The binder covered a mostly β-stranded surface on immunity protein 10 of a polymorphic toxin system from Streptomycetaceae. On that surface, exposed hydrophobic side chains lie alongside a cluster of aspartates, with loops forming the rim. The binder was a 91-residue minibinder that laid its four strands across this site. All structures and binding outcomes described here were predicted by computer, and none was measured.

Target sequence: MAHEPLVTVETADFSVTYVLALDDDPETVEDVDAIIRARDSKKGWTATCMTPRMIAEEMDHRSTTGECAGGLYLRIPDIVIVREGGLDAMTRALVDLFGRYGMDTDVLPCFEDDEDEDD

Starting binder: SFLELIKKFIEEKFKDLEGVNFQVQILDEDLLVFMGYTTDEKVFKKLKKRGEEVAEELRKEFNLKVKIRDKESKLNGITPVYLLILIVQKR

## Round 1: Y37V+K65R+R69Y

In the starting binder, Y37 rested on target L22, K65 lay against target F111, and R69 formed salt bridges with target D31 and D33. Y37V+K65R+R69Y greatly weakened predicted affinity and was dropped. The variant could not be placed reliably on the target. Losing the arginine's salt bridges is a plausible cause, but the three mutations were not tested apart.

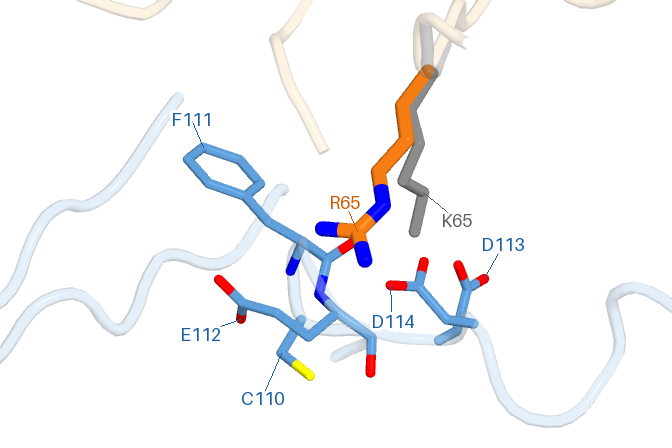
K65R, with the variant laid onto the earlier pose, showing the old side chain in gray, the new one in orange, and target C110 through D114 in blue. Each close-up shows one of several predicted models, with close polar atoms joined by dashes; the text follows the consensus of the predictions, so the two can differ.

## Round 2: Q89M

Q89, on the binder's fourth strand, leaned on target F111. With Q89M, predicted affinity rose, and the variant became the best design so far. Methionine kept F111 and also reached target T46, while binder E29 gained a salt bridge to target K42. A flexible nonpolar chain probably suits the aromatic ring and the threonine methyl better than an amide does.

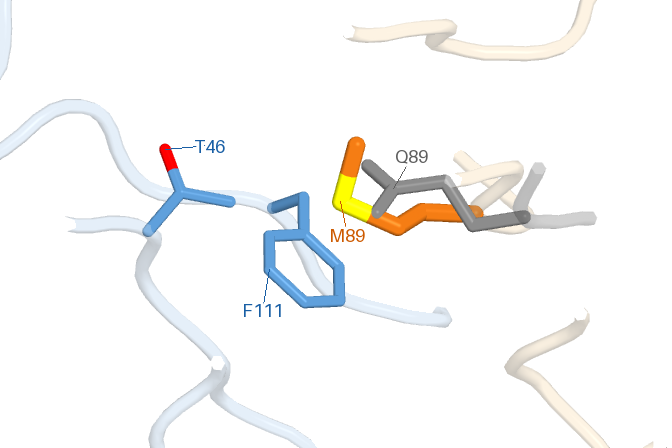
Q89M beside target T46 and F111.

## Round 3: K67L

K67, on the binder's third strand, paired with target D33 and D78, hydrogen-bonded to T48 and lay against T46. One would expect the K67L variant to bind far more weakly than the best design so far, and it was set aside. No dependable binding arrangement emerged. Leucine offers neither charge nor a side-chain hydrogen bond, which likely left the aspartates poorly compensated.

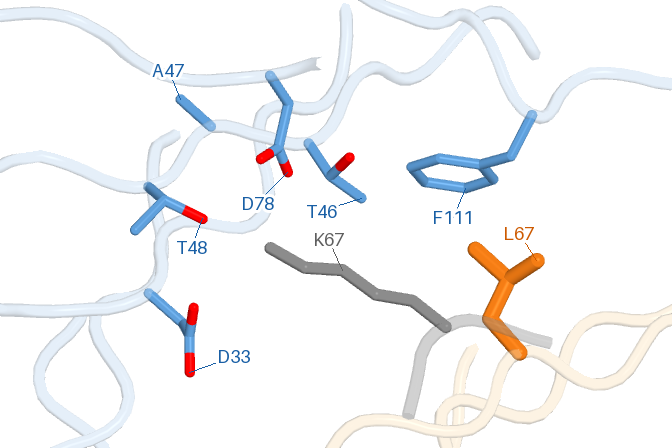
K67L with target D33, T46, T48 and D78.

## Round 4: M89R

Binder M89 sat against target T46 and F111. M89R weakened predicted affinity, so methionine stayed. Arginine still touched F111 and hydrogen-bonded to the backbone of target K42, but it gave up T46 and brought its charge close to target R37. Binder K65 and K74 also lost hydrogen bonds. Repulsion and poorer packing may have outweighed the new bond.

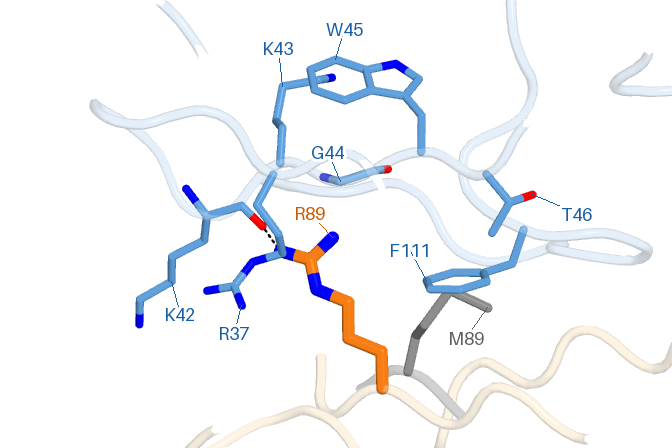
M89R among target R37, K42, T46 and F111.

## Round 5: M35S

M35, on the binder's second strand, covered target P5 and V19. With M35S, modelled affinity stayed about where it was, and the mutation was not kept. Serine made no lasting contact, which suggests that the methionine's packing had contributed little.

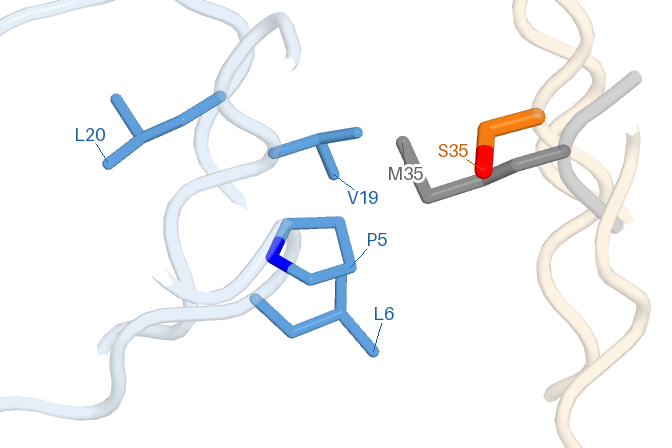
M35S near target P5 and V19.

## Round 6: Q25F+D30M

Binder Q25 touched target L6, while binder D30 paired with target R37 but sat near the like-charged D113. The Q25F+D30M variant was expected to bind more tightly and became the best design so far. F25 covered target P5 and L6, and M30 lay along target R37, K42 and E112. Broader nonpolar contact and relief of repulsion may have more than repaid the lost salt bridge, though neither mutation was tested alone.

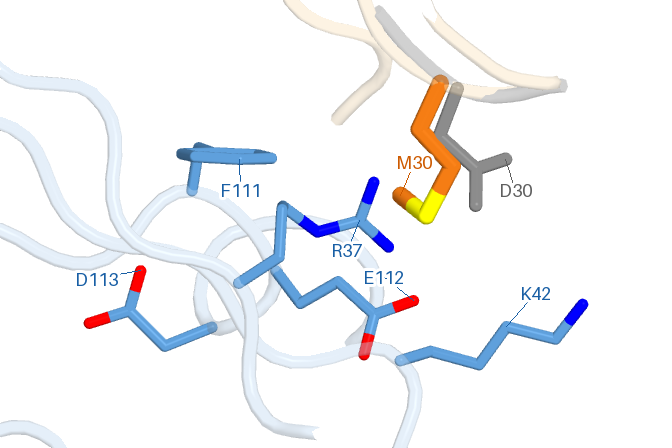
D30M with target R37, K42, E112 and D113.

## Round 7: L31V

L31, on the binder's second strand, rested on target I35. L31V improved predicted affinity and was carried forward. Valine kept I35 and added target F111, which binder M30 now touched as well. The shorter, β-branched side chain favors a strand and may have let this corner settle closer.

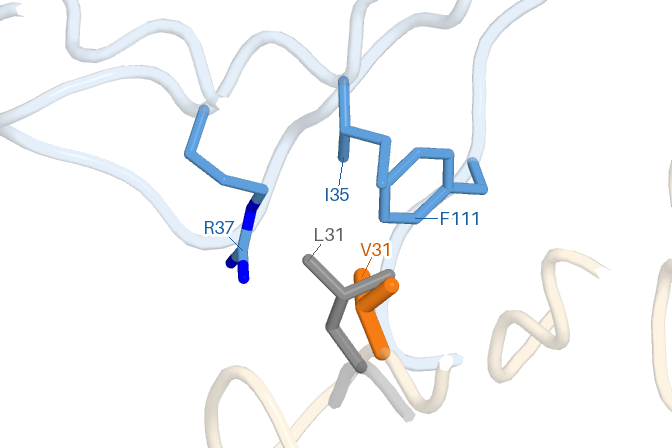
L31V beside target I35, R37 and F111.

## Round 8: M30F+M35Q+S73G

Binder M30 contacted target R37 and F111 through D113, M35 covered target P5 and V19, and S73 grazed target A21 through D23. With M30F+M35Q+S73G, computed affinity fell, and the set was discarded. F30 touched only target R37 and K42, Q35 kept V19 and hydrogen-bonded to the target L20 backbone, and G73 brushed D23. Binder V81 also lost target L22. Reduced contact with the F111 loop could explain the decline, but no single mutation can be blamed.

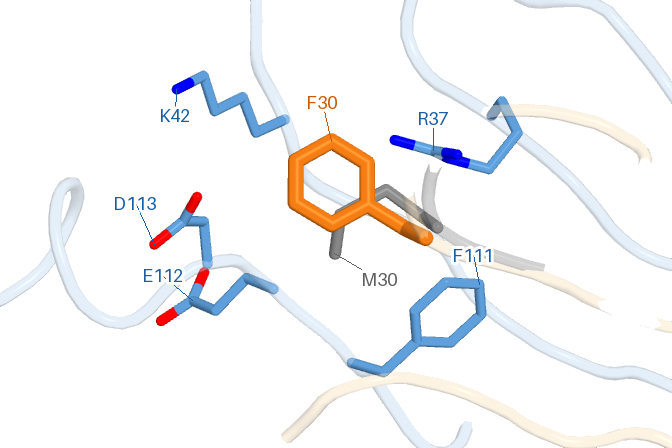
M30F with target R37, K42 and F111 through D113.

## Round 9: E72R

E72, on the binder's third strand, had no stable partner on the target. One would expect the E72R variant to bind about as tightly as the best design so far, which stayed unchanged. Arginine lay against target H61 and hydrogen-bonded to it. Target E67 gained a salt bridge with binder K48 but also came near binder D70, and binder K74 lost its backbone bond to target D23. These gains and losses may have cancelled.

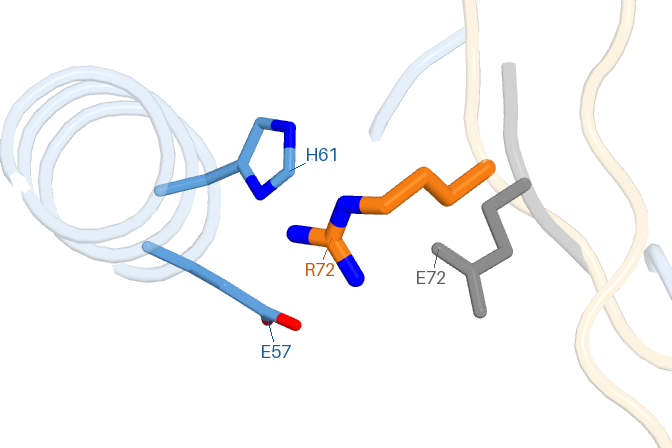
E72R near target E57 and H61.

## Round 10: K74Y

Binder K74 hydrogen-bonded to target D23 through its backbone. K74Y left predicted affinity essentially as it was and was not adopted. Tyrosine made the same bond, presumably because a main-chain interaction depends little on the side chain.

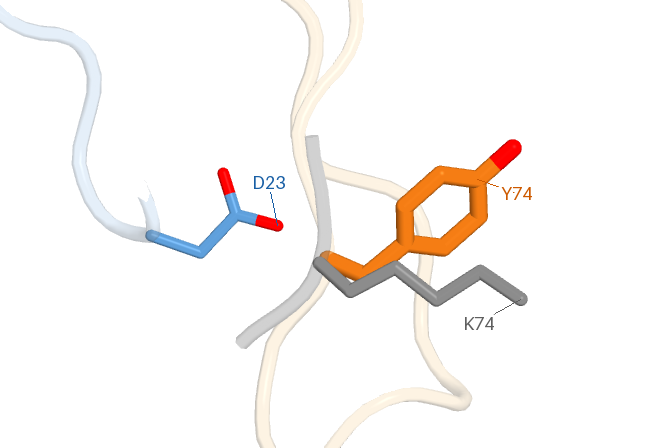
K74Y beside target D23.

## Round 11: V81I

V81, on the binder's fourth strand, leaned on target L22. With V81I, modelled affinity held roughly steady, and valine remained. Isoleucine met the same leucine, its extra carbon apparently adding nothing useful.

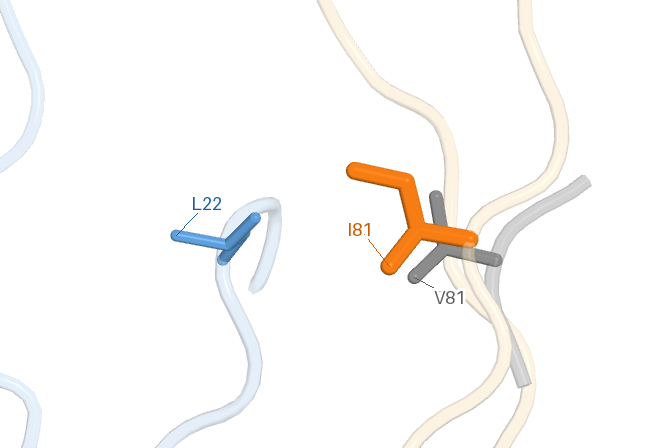
V81I beside target L22.

## Round 12: K67F+K90V

Binder K67 bridged target D33 and D78 and hydrogen-bonded to T48 and the A47 backbone, while binder K90 paired with target D113. The K67F+K90V variant was predicted to bind far more weakly and was rejected. F67 touched only target T46, and V90 had no consistent contact. Binder R69 switched from target D31 to D78, and binder K74 lost its backbone bond. Given round 3, losing K67 was probably the main cost, although K90V may have added to it.

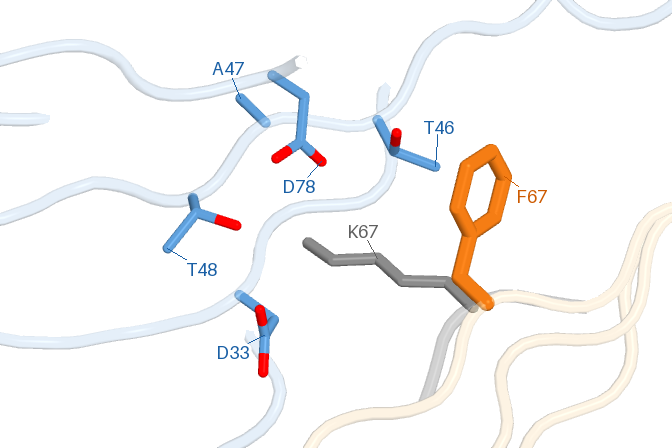
K67F with target D33, T46, T48 and D78.

## Round 13: L75I

Binder L75 only skimmed target M1. L75I made no real difference to predicted affinity and was left out. Isoleucine lightly brushed target L22, so neither isomer seemed engaged enough for its shape to matter.

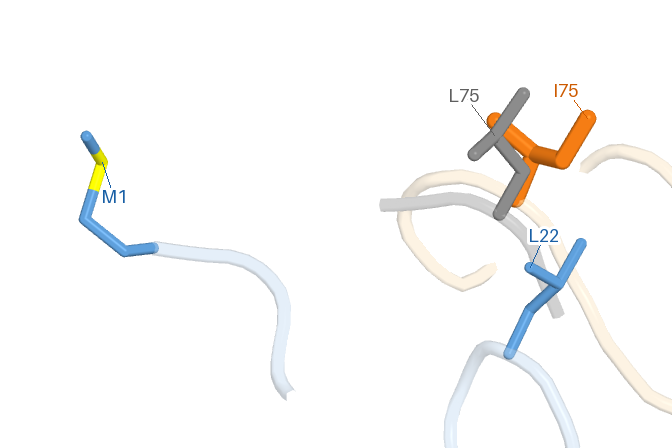
L75I near target M1 and L22.

## Round 14: E72R+S73G+L83Y

Binder E72 lacked a regular partner, S73 grazed target A21 through D23, and L83 rested on target A21. With E72R+S73G+L83Y, predicted affinity rose, giving a new best design so far.

Y83 spread across target A21, L22 and D23, hydrogen-bonding to the backbone of the latter two and to the D23 side chain. R72 paired with target E58 and lay on H61, while G73 scarcely met D23. Nearby, binder M35 moved from target P5 and V19 to A21, binder V33 gained target L6, and binder L75 replaced V81 against L22. Tyrosine's ring and hydroxyl offer an attractive explanation, especially as E72R alone had been neutral, but L83Y was never isolated and the three may have cooperated.

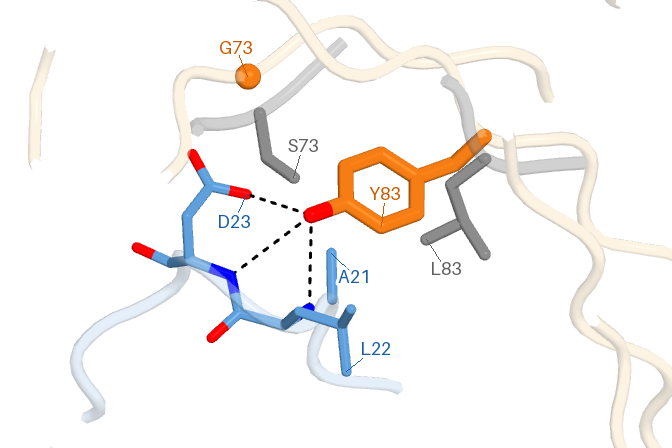
L83Y and S73G beside target A21, L22 and D23.

## Round 15: K67T+V81L+K90E

Binder K67 held its network around target D33 and D78, whereas V81 and K90 only brushed target D23 and F111, respectively. One would expect the K67T+V81L+K90E variant to bind more weakly, and it was not retained. T67 hardly reached target T46, and L81 and E90 stayed marginal. Binder L75 lost target L22, and binder D70 approached the like-charged target E67. The missing lysine again seems the likeliest cause, though it did not change alone.

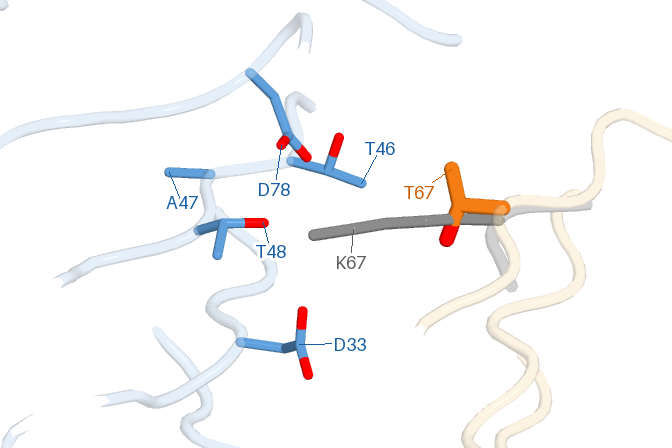
K67T with target D33, T46, T48 and D78.

## Round 16: K67G+R72A

Binder K67 engaged target D33, D78 and T46 through T48, and binder R72 engaged target E58 and H61. K67G+R72A weakened predicted affinity and was dropped. Neither small residue kept a stable contact. The lost salt bridges probably account for the decline, in unknown shares.

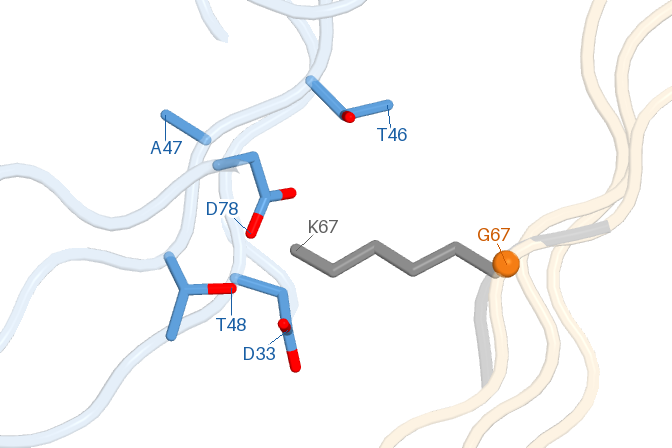
K67G with target D33, T46 through T48, and D78.

## The best design and what the target wants

The best design overall came from round 14. It carried Q25F+D30M+L31V+E72R+S73G+L83Y+Q89M and was predicted to bind far better than the start.

Final binder: SFLELIKKFIEEKFKDLEGVNFQVFILDEMVLVFMGYTTDEKVFKKLKKRGEEVAEELRKEFNLKVKIRDKRGKLNGITPVYYLILIVMKR

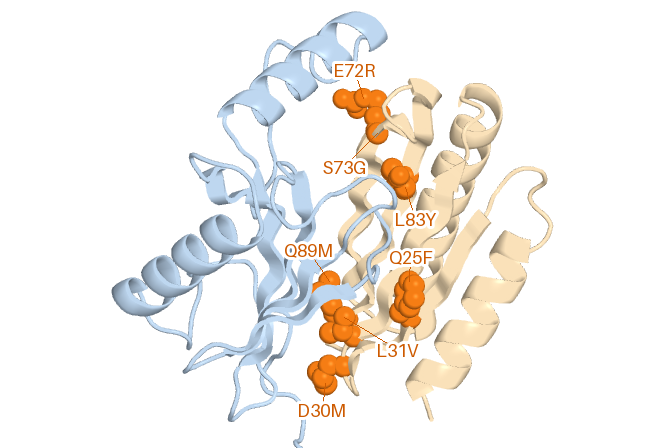
The final complex, with the target in pale blue, the binder in pale orange, and side chains that differ from the start as orange spheres.

The predictions favor long, positive side chains on the binder's third strand, facing the target's aspartates. The clearest case is K67 against target D33 and D78, since every variant lacking it fared worse. Binder R69 and K71 extend that pairing to target D31 and D24, though neither was tested alone.

Beside this charged patch, they favor nonpolar side chains: valine at binder position 31 against target I35 and F111, and methionine at 89 against target T46 and F111. At the rim, binder F25 over target P5 and L6, M30 along target R37, and Y83 on the target's A21 to D23 loop were each favored as part of a combination. The single substitutions tried at binder positions 35, 72, 74, 75 and 81 mattered little. The changes to avoid are an uncharged residue at 67 and a positive charge at 89, close to target R37.